# Shaping a nanobody against a PTS subunit IIA

The target is subunit IIA of a PTS sugar transporter from Lactobacillus. The binding site spans several helices and the neighbouring strands and loops, mixing nonpolar patches with charged residues.

Target sequence: MTQLAGESAFCQQILQQMTLQPIGSQGMDMNAVLSAIVTAVPDEYVKDRLEVAQRLKKRLDLAPLGLPGSHLALLHTRTRAVSKCFFAIYDLAEPIAMTAMDQSKIMVKRQLLLLAPEDLPEASANVLGMISSFLVMSDQTLQLFESGNCQEIAAAIAQQYLGQVTQRLNQARGQS

Starting nanobody: EVQLVESGGGLVQAGGSLRLSCVASGITYPLPHMAWYRQPPGNERDWVATILNFKTFTADSVKGRFTVSRDNAKNTLYLQMNSLEPEDTATYYCWDFWREIWGQGTLVTVSS

Co-folded model of the target and the binder:
């Protein structure tokens, strides 16, 4: 139960922190947009911006982050150069071509960013795993992330997390 | 301390089948975004298949022969490989997109 309390506290923290804002992309490739995104991250979340940018570029090269059949990409890195978790959503002024996780080509209109410190507790990582599962749970949840505002997305994540906690508590009681 | 451990690799003759498993430990949720990659000897790591929650995607080179699936009760990702060809010889890795972790790999050798 200590891990569950830590999960709940972290979930609340990330939902209160998350932001959604437009970002310029006209005439830019993905590397240029990535640089602009890293520049926009507030100082309190990053120790070393250059390292974060380099990690994100390496992460993109390692495995595509676009979500197949959508206009979304999820850009994530876990590094010592990040001070605390930062979850942000960026609406691109112009769509950008990107490779999706199934190697297909998509046009990204909304970029999700998740930065995490290297020493992230497992409870926190589990919350991030839940968010990523929820993102692609159904066409309706994918559409919510594609077009929802920050409050709508945060409320839906909170509701999903609460439901999953309830299920886990019921399973633990049934298996004791 | 999340760990991914692959198993099920081995030596198989062309035309044969294997099922690879990737067991996730140290988690309280099923892993929603996972993939299989493979690294042929002396080559770069290639994408094989992706699972996003319950949707699956498979590389053209193995489509119709390989199937990715998941058993959430066991925290296990599977790769069913049928009609194996010598070109499928590689070390196969599972990958979790959110935690950016690889398994240790399991070697598949397909003899002619």
């Amino acid at each position: 139960m200590t891990q569950l309390a830590g999960e709940s506290a972290f979930c609340q923290q990330i939902l209160q922190q998350m932001t959604l804002q437009p970002i310029g992309s006209q005439g830019m490739d993905m590397n240029a947009v990535l640089s602009a995104i890293v520049t926009a991250v507030p100082d309190e979340y990053v120790k070393d911006r250059l390292e974060v940018a380099q990690r994100l570029k390496k992460r993109l090269d390692l495995a595509p982050l676009g979500l197949p059949g959508s206009h979304l990409a999820l850009l994530h890195t876990r590094t010592r150069a990040v001070s605390k978790c930062f979850f942000a959503i960026y609406d691109l002024a112009e769509p950008i071509a990107m490779t999706a996780m199934d190697q297909s080509k998509i046009m990204v209109k909304r970029q999700l960013l998740l930065l995490a410190p290297e020493d992230l507790p497992e409870a926190s990582a589990n919350v991030l795993g839940m968010i990523s599962s929820f993102l692609v749970m159904s066409d309706q949840t994918l559409q919510l992330f594609e077009s929802g505002n920050c409050q709508e997305i945060a409320a839906a994540i909170a509701q999903q997390y609460l439901g999953q906690v309830t299920q886990r508590l019921n399973q633990a009681r049934g298996q004791s | 301390e999340v760990q991914l451990v692959e198993s099920g690799g081995g030596l198989v003759q062309a035309g044969g089948s294997l099922r690879l498993s990737c067991v996730a430990s140290g988690i309280t949720y099923p892993l929603p975004h996972m993939a299989w990659y493979r690294q042929p000897p002396g080559n770069e790591r290639d994408w094989v298949a992706t699972i996003l929650n319950f949707k699956t995607f498979t590389a053209d080179s193995v489509k119709g022969r390989f199937t990715v699936s998941r058993d959430n009760a066991k925290n296990t990702l599977y790769l069913q490989m049928n009609s194996l060809e010598p070109e499928d010889t590689a070390t196969y890795y599972c990958w979790d997109f959110w935690r950016e972790i690889w398994g240790q790999g399991t070697l598949v050798t397909v003899s002619s």

All structures and outcomes here are computed predictions of the interface, not measurements. Numbering is sequential along each chain, and CDR1 to CDR3 are the nanobody's binding loops.

## Across the three loops

What happens when the binder's Phe57, in CDR2, changes to Tyr?

Result: The change is predicted to stabilize the complex, and this variant becomes the current lead. Both rings rest against the target's Pro68 and Asp102. The added hydroxyl may suit this partly polar spot, but no new contact explains the gain.

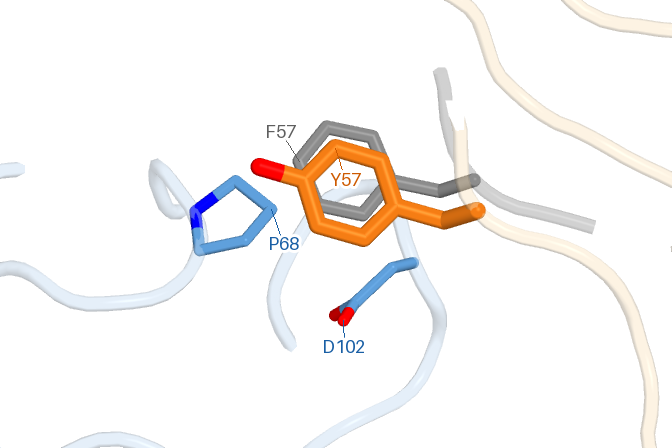
Phe57 to Tyr beside Pro68 and Asp102, with the old side chain gray, the new one orange and target residues blue. In every panel, a dashed line is a polar contact in that particular model; the discussion ignores those that don't recur across predictions.

What about Thr28 to Tyr in CDR1, together with Tyr57 to Leu?

Result: The pair is predicted to destabilize the complex greatly and is dropped. In the lead, Thr28 hydrogen-bonds to the target's Asn126. The variant cannot be placed reliably, so its contacts are unknown and neither change can be singled out.

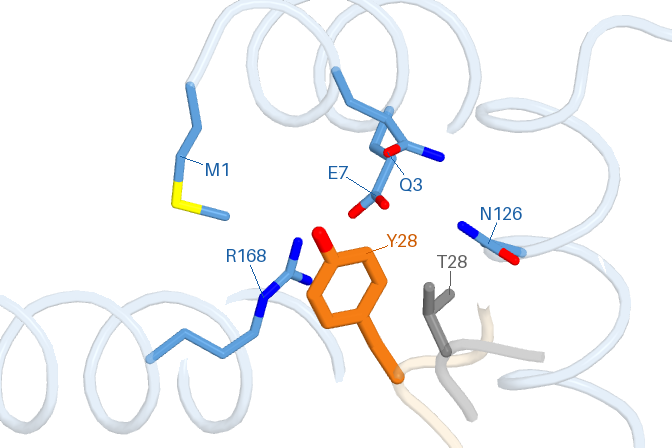
Thr28 to Tyr, with the target's Gln3, Glu7, Asn126 and Arg168.

How does Trp98 to Ile, in CDR3, fare?

Result: A large stabilization is predicted, and Ile98 is kept. Tryptophan touches the target's His76, Leu114, Leu128, Gly129 and Ser132. Isoleucine sits against Ala125, Leu128 and Gly129, its backbone bonded to His76. Contacts also shift in CDR1, suggesting that the smaller side chain lets the binder settle differently.

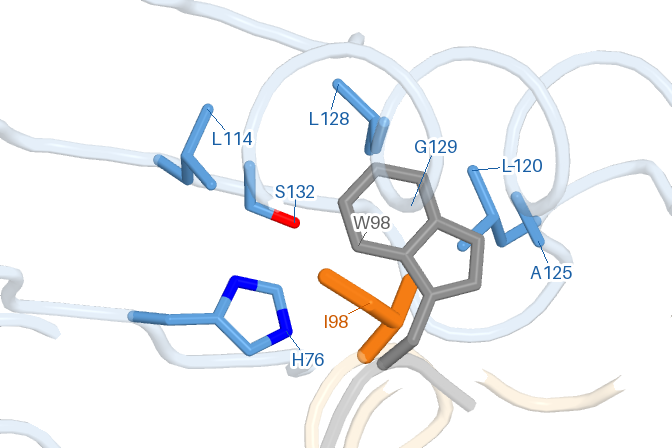
Trp98 to Ile near the target's His76, Ala125, Leu128 and Gly129, with the old binder overlaid on the new pose.

What does Ile101 to Leu do, at the end of CDR3?

Result: Predicted stability is about the same, so Ile101 stays. It only grazes the target's Arg78, and leucine finds no lasting partner.

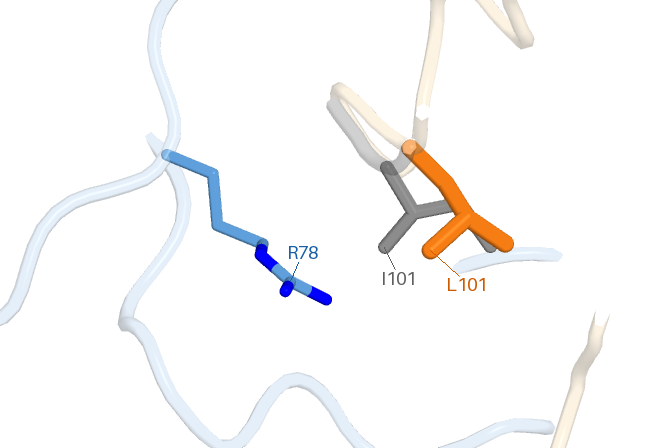
Ile101 to Leu beside the target's Arg78.

## CDR2 and CDR3 along the helical face

What if the binder's Lys55, in CDR2, changes to Arg?

Result: This variant is predicted to stabilize the complex and takes the lead. Lysine hardly reaches the target's Val136, whereas arginine lies against it and hydrogen-bonds to its backbone. Arginine's longer reach and extra hydrogen-bond donors probably help.

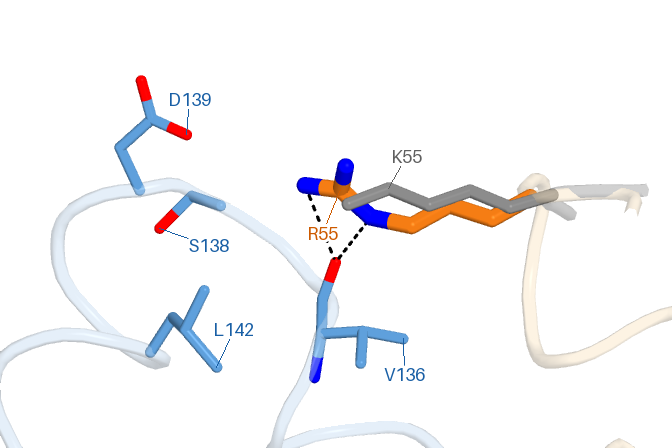
Lys55 to Arg, with the target's Val136, Ser138 and Asp139.

How do Asn53 to Leu in CDR2 and Ile98 to Leu act together?

Result: They are predicted to destabilize the complex, and neither is kept. Leu53 touches the target's Ser133, Val136 and Met137 but loses asparagine's hydrogen bonds to Ser133. Leu98 trades packing against the target's Gly129 for His76. Either change could be responsible.

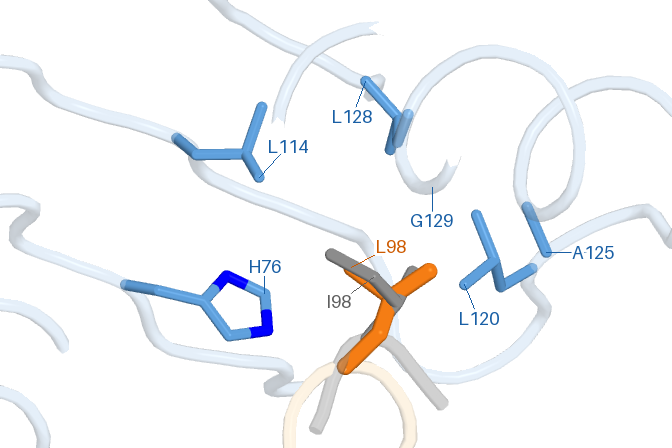
Ile98 to Leu among the target's His76, Ala125, Leu128 and Gly129.

What follows from Arg99 to Leu in CDR3?

Result: Destabilization is predicted, so Arg99 stays. Leucine keeps the backbone bond to the target's Arg78 but gives up a salt bridge to Glu122, a hydrogen bond to Asn126 and contact with Ala125. This spot appears to favor a long, positively charged side chain.

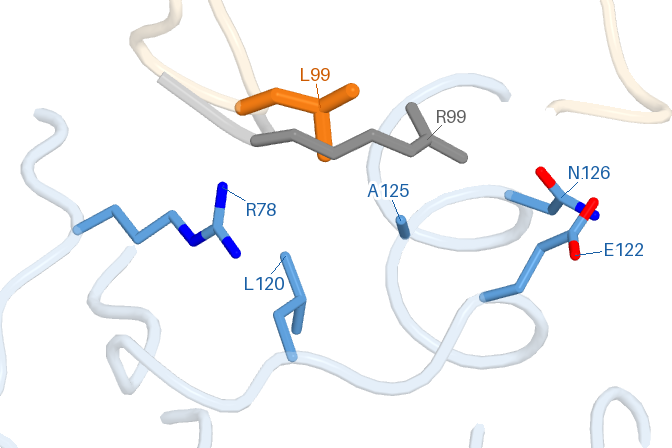
Arg99 to Leu, with the target's Arg78, Glu122, Ala125 and Asn126.

And Phe54 to Met, in CDR2?

Result: The change is predicted to be neutral and is not adopted. Phenylalanine touches the target's Met137, while methionine makes no consistent contact, so that interaction seems to contribute little.

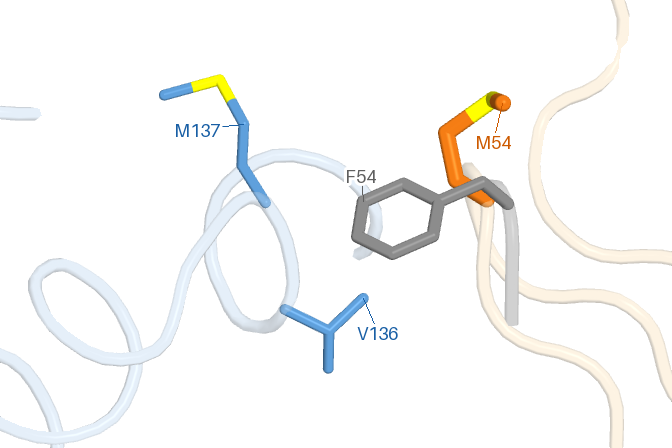
Phe54 to Met near the target's Val136 and Met137.

## Around the target's His76 and nearby loops

What comes of pairing Phe97 to Glu with Glu100 to Gln in CDR3?

Result: Together they are predicted to stabilize the complex, and both enter the current lead. Phe97 lies against the target's Arg59, Leu65, Leu74 and His76; Glu97 keeps His76 and forms a salt bridge with Arg59. Gln100 loses a salt bridge to the target's Arg55, retains Thr77 and Arg78, and adds His76. The negative charge may be better placed at 97, though the credit belongs to the pair.

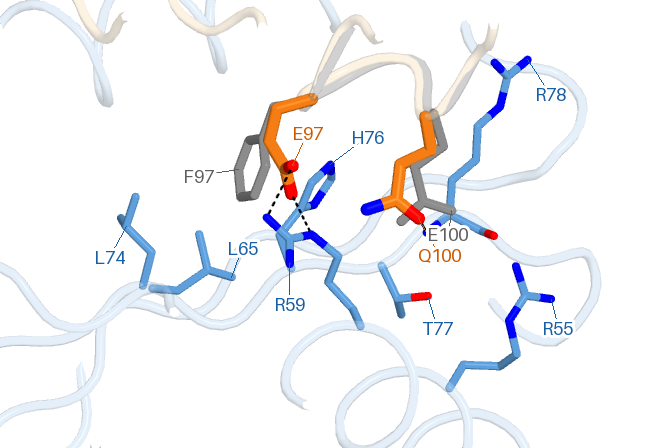
Phe97 to Glu and Glu100 to Gln, with the target's Arg55, Arg59, His76 and Arg78.

What comes of pairing Arg99 to Gln with Gln100 to Ser?

Result: This variant is predicted to destabilize the complex greatly and is set aside. Gln99 holds none of arginine's contacts. Ser100 only brushes the target's His76, losing Thr77 and Arg78. Shortening both side chains probably loosens this stretch of CDR3.

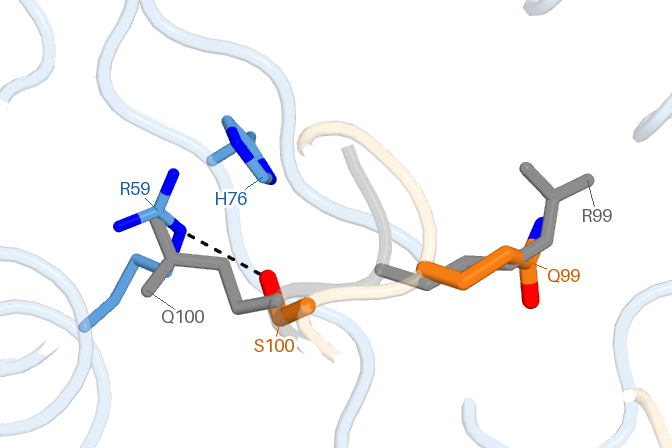
Arg99 to Gln and Gln100 to Ser near the target's Arg59 and His76, with the old binder overlaid on the new pose.

How does Tyr57 to Leu fare alone?

Result: It is predicted to destabilize the complex, so Tyr57 remains. Both residues touch the target's Pro68, Met101 and Asp102, but contacts elsewhere disappear, including the bond from the binder's Asp60 backbone to the target's Gln103. A broad ring may seat the binder better.

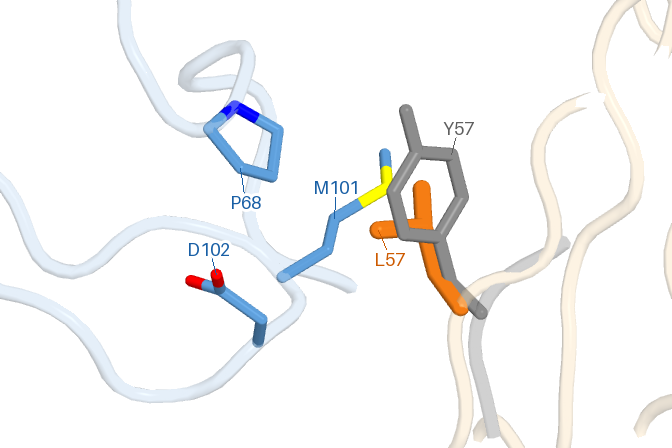
Tyr57 to Leu beside the target's Pro68, Met101 and Asp102.

What if the binder's Glu97 changes to His?

Result: The prediction is a destabilized complex, and Glu97 stays. Histidine hydrogen-bonds to the target's Arg59 but loses the salt bridge and the contacts with His76. A mostly neutral ring is likely a poorer partner for arginine than a carboxylate.

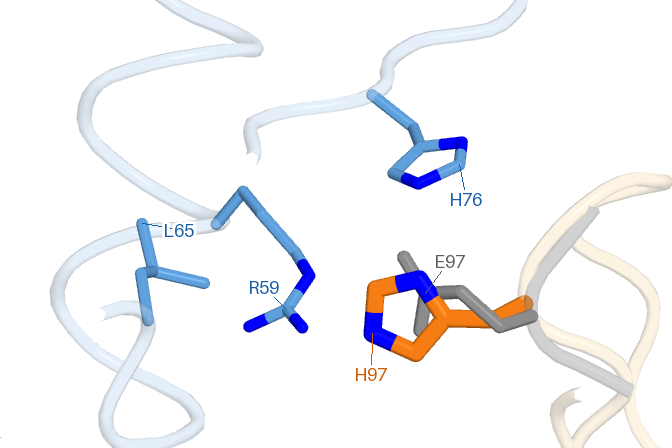
Glu97 to His, with the target's Arg59, Leu65 and His76.

## CDR1 and its neighbouring loops

What does Tyr29 to Arg do in CDR1?

Result: Predicted stability hardly moves, and Tyr29 stays. Tyrosine contacts the target's Gln164 and Arg168. Arginine gains a salt bridge to the target's Glu7 but sits near the positive Arg168, so attraction and repulsion may cancel.

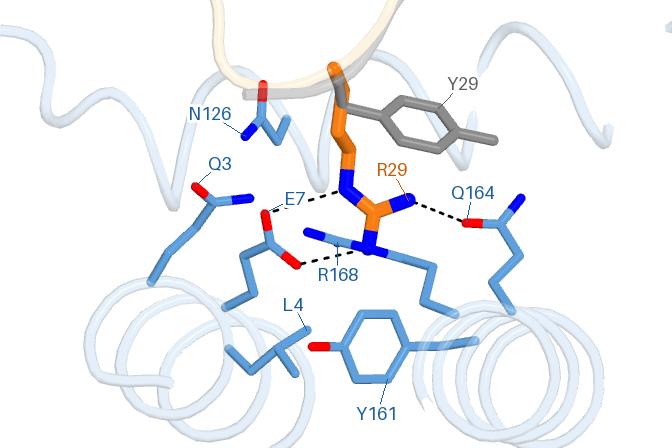
Tyr29 to Arg among the target's Glu7, Asn126, Gln164 and Arg168.

How about Thr28 to Leu, next door?

Result: The complex is predicted to be about as stable, and Thr28 remains. Leucine still touches the target's Gln3 but loses the hydrogen bond to Asn126, which appears dispensable.

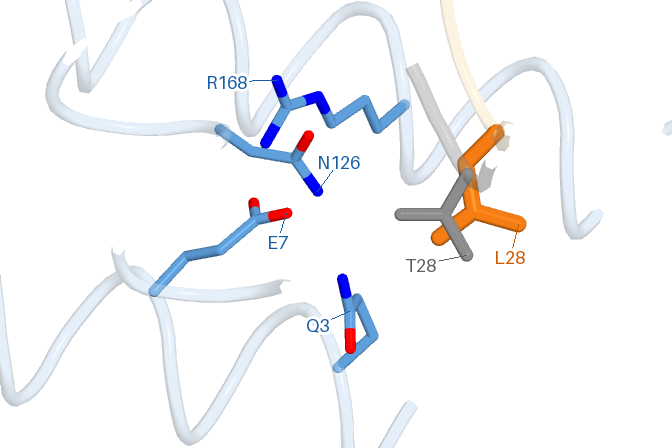
Thr28 to Leu near the target's Gln3 and Asn126.

What happens with Tyr29 to Asp?

Result: No clear shift in stability is predicted, leaving the lead unchanged. Aspartate trades the target's Gln164 and Arg168 for a hydrogen bond to Asn126, close to the negative Glu7. Position 29 seems to tolerate either charge.

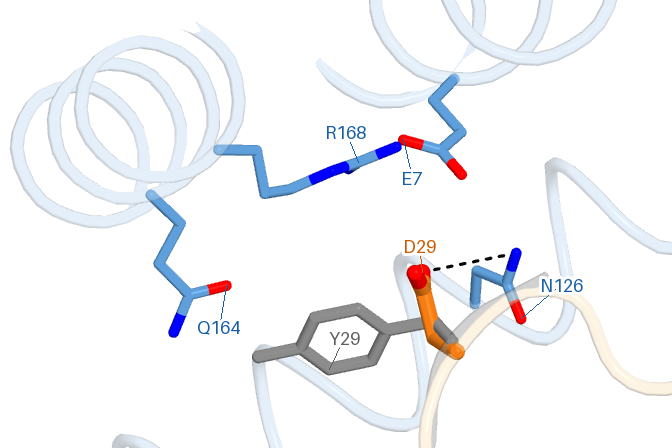
Tyr29 to Asp, with the target's Glu7, Asn126, Gln164 and Arg168.

How do Leu52 to Thr in CDR2 and Gln100 to Trp in CDR3 combine?

Result: The combination is predicted to destabilize the complex and is dropped. Trp100 additionally reaches the target's Arg55 and Arg59, while Thr52 exchanges the target's Met101 and Ser132 for Ser133. The binder's Asn53 also loses its side-chain bonds to Ser133. Disturbing CDR2 may be the cost, but neither change is tested alone.

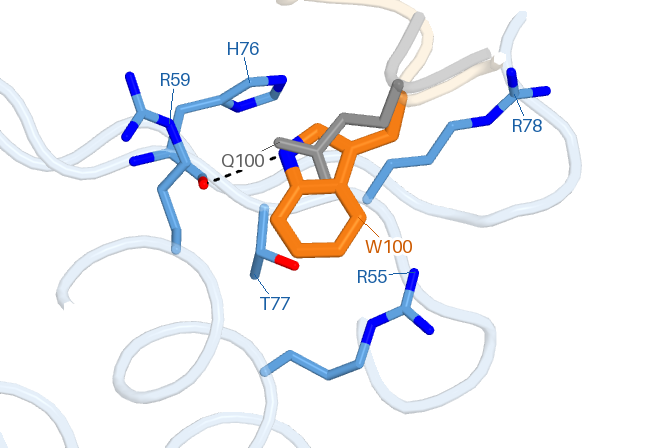
Gln100 to Trp among the target's Arg55, Arg59, His76, Thr77 and Arg78.

What follows from Tyr29 to Asn?

Result: The predicted effect is neutral, so Tyr29 stays. Asparagine bonds to the target's Glu7 and touches Asn126, apparently an even trade for tyrosine's contacts.

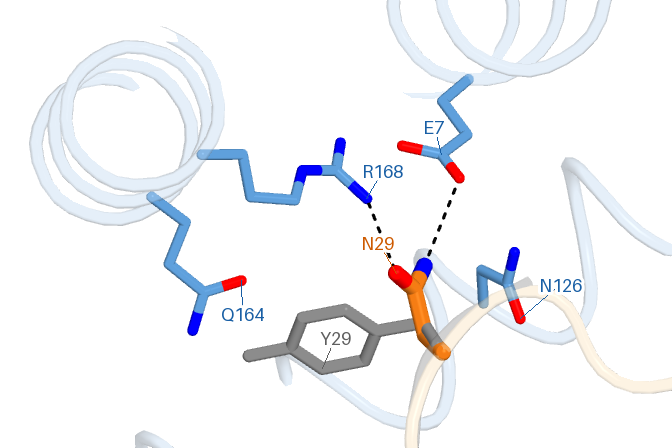
Tyr29 to Asn beside the target's Glu7 and Asn126.

What does Ile101 to Val do in CDR3?

Result: Stability is predicted to stay level, and Ile101 is retained. Both side chains merely skim the target's Arg78, so little seems to be at stake.

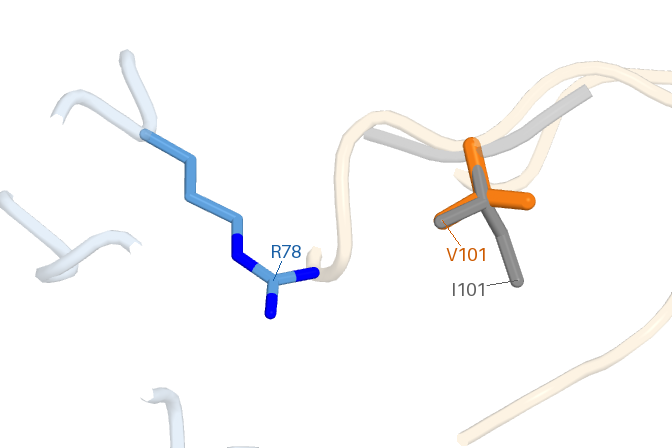
Ile101 to Val beside the target's Arg78.

## The whole interface

The best design carries Lys55 to Arg, Phe57 to Tyr, Phe97 to Glu, Trp98 to Ile and Glu100 to Gln. Its interface is modelled with confidence, and the complex is predicted to be far more stable than at the start.

Final nanobody: EVQLVESGGGLVQAGGSLRLSCVASGITYPLPHMAWYRQPPGNERDWVATILNFRTYTADSVKGRFTVSRDNAKNTLYLQMNSLEPEDTATYYCWDEIRQIWGQGTLVTVSS

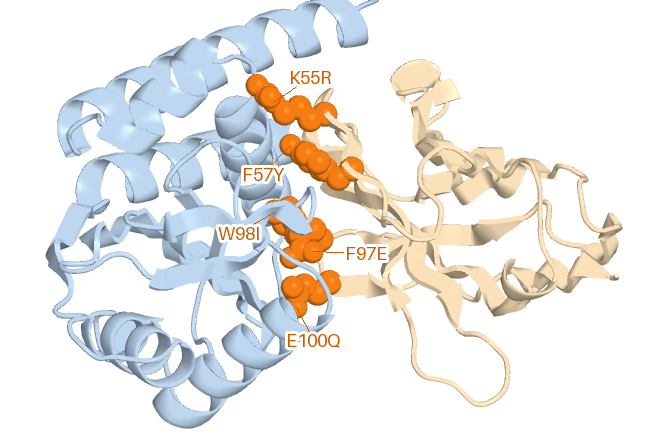
The final complex, with the target pale blue, the binder pale orange and the changed side chains as orange spheres.

In CDR3, the predictions favor an acid at 97 facing the target's Arg59, a compact isoleucine at 98 against the helix, and arginine at 99 reaching the target's Glu122. Glutamine at 100 fits along the target's strand from His76 to Arg78, though its own contribution is not isolated.

In CDR2, they favor arginine at 55, near the target's Val136 and Asp139, and tyrosine at 57, against the target's Pro68, Met101 and Asp102. Keeping the binder's nonpolar Leu52 and hydrogen-bonding Asn53 is supported only by paired changes.

Binder positions 29, 54 and 101 tolerate the replacements tried, and 28 accepts leucine, all without predicted gain. The predictions argue against tryptophan at 98, losing the ring at 57, and removing the charge at 97 or 99.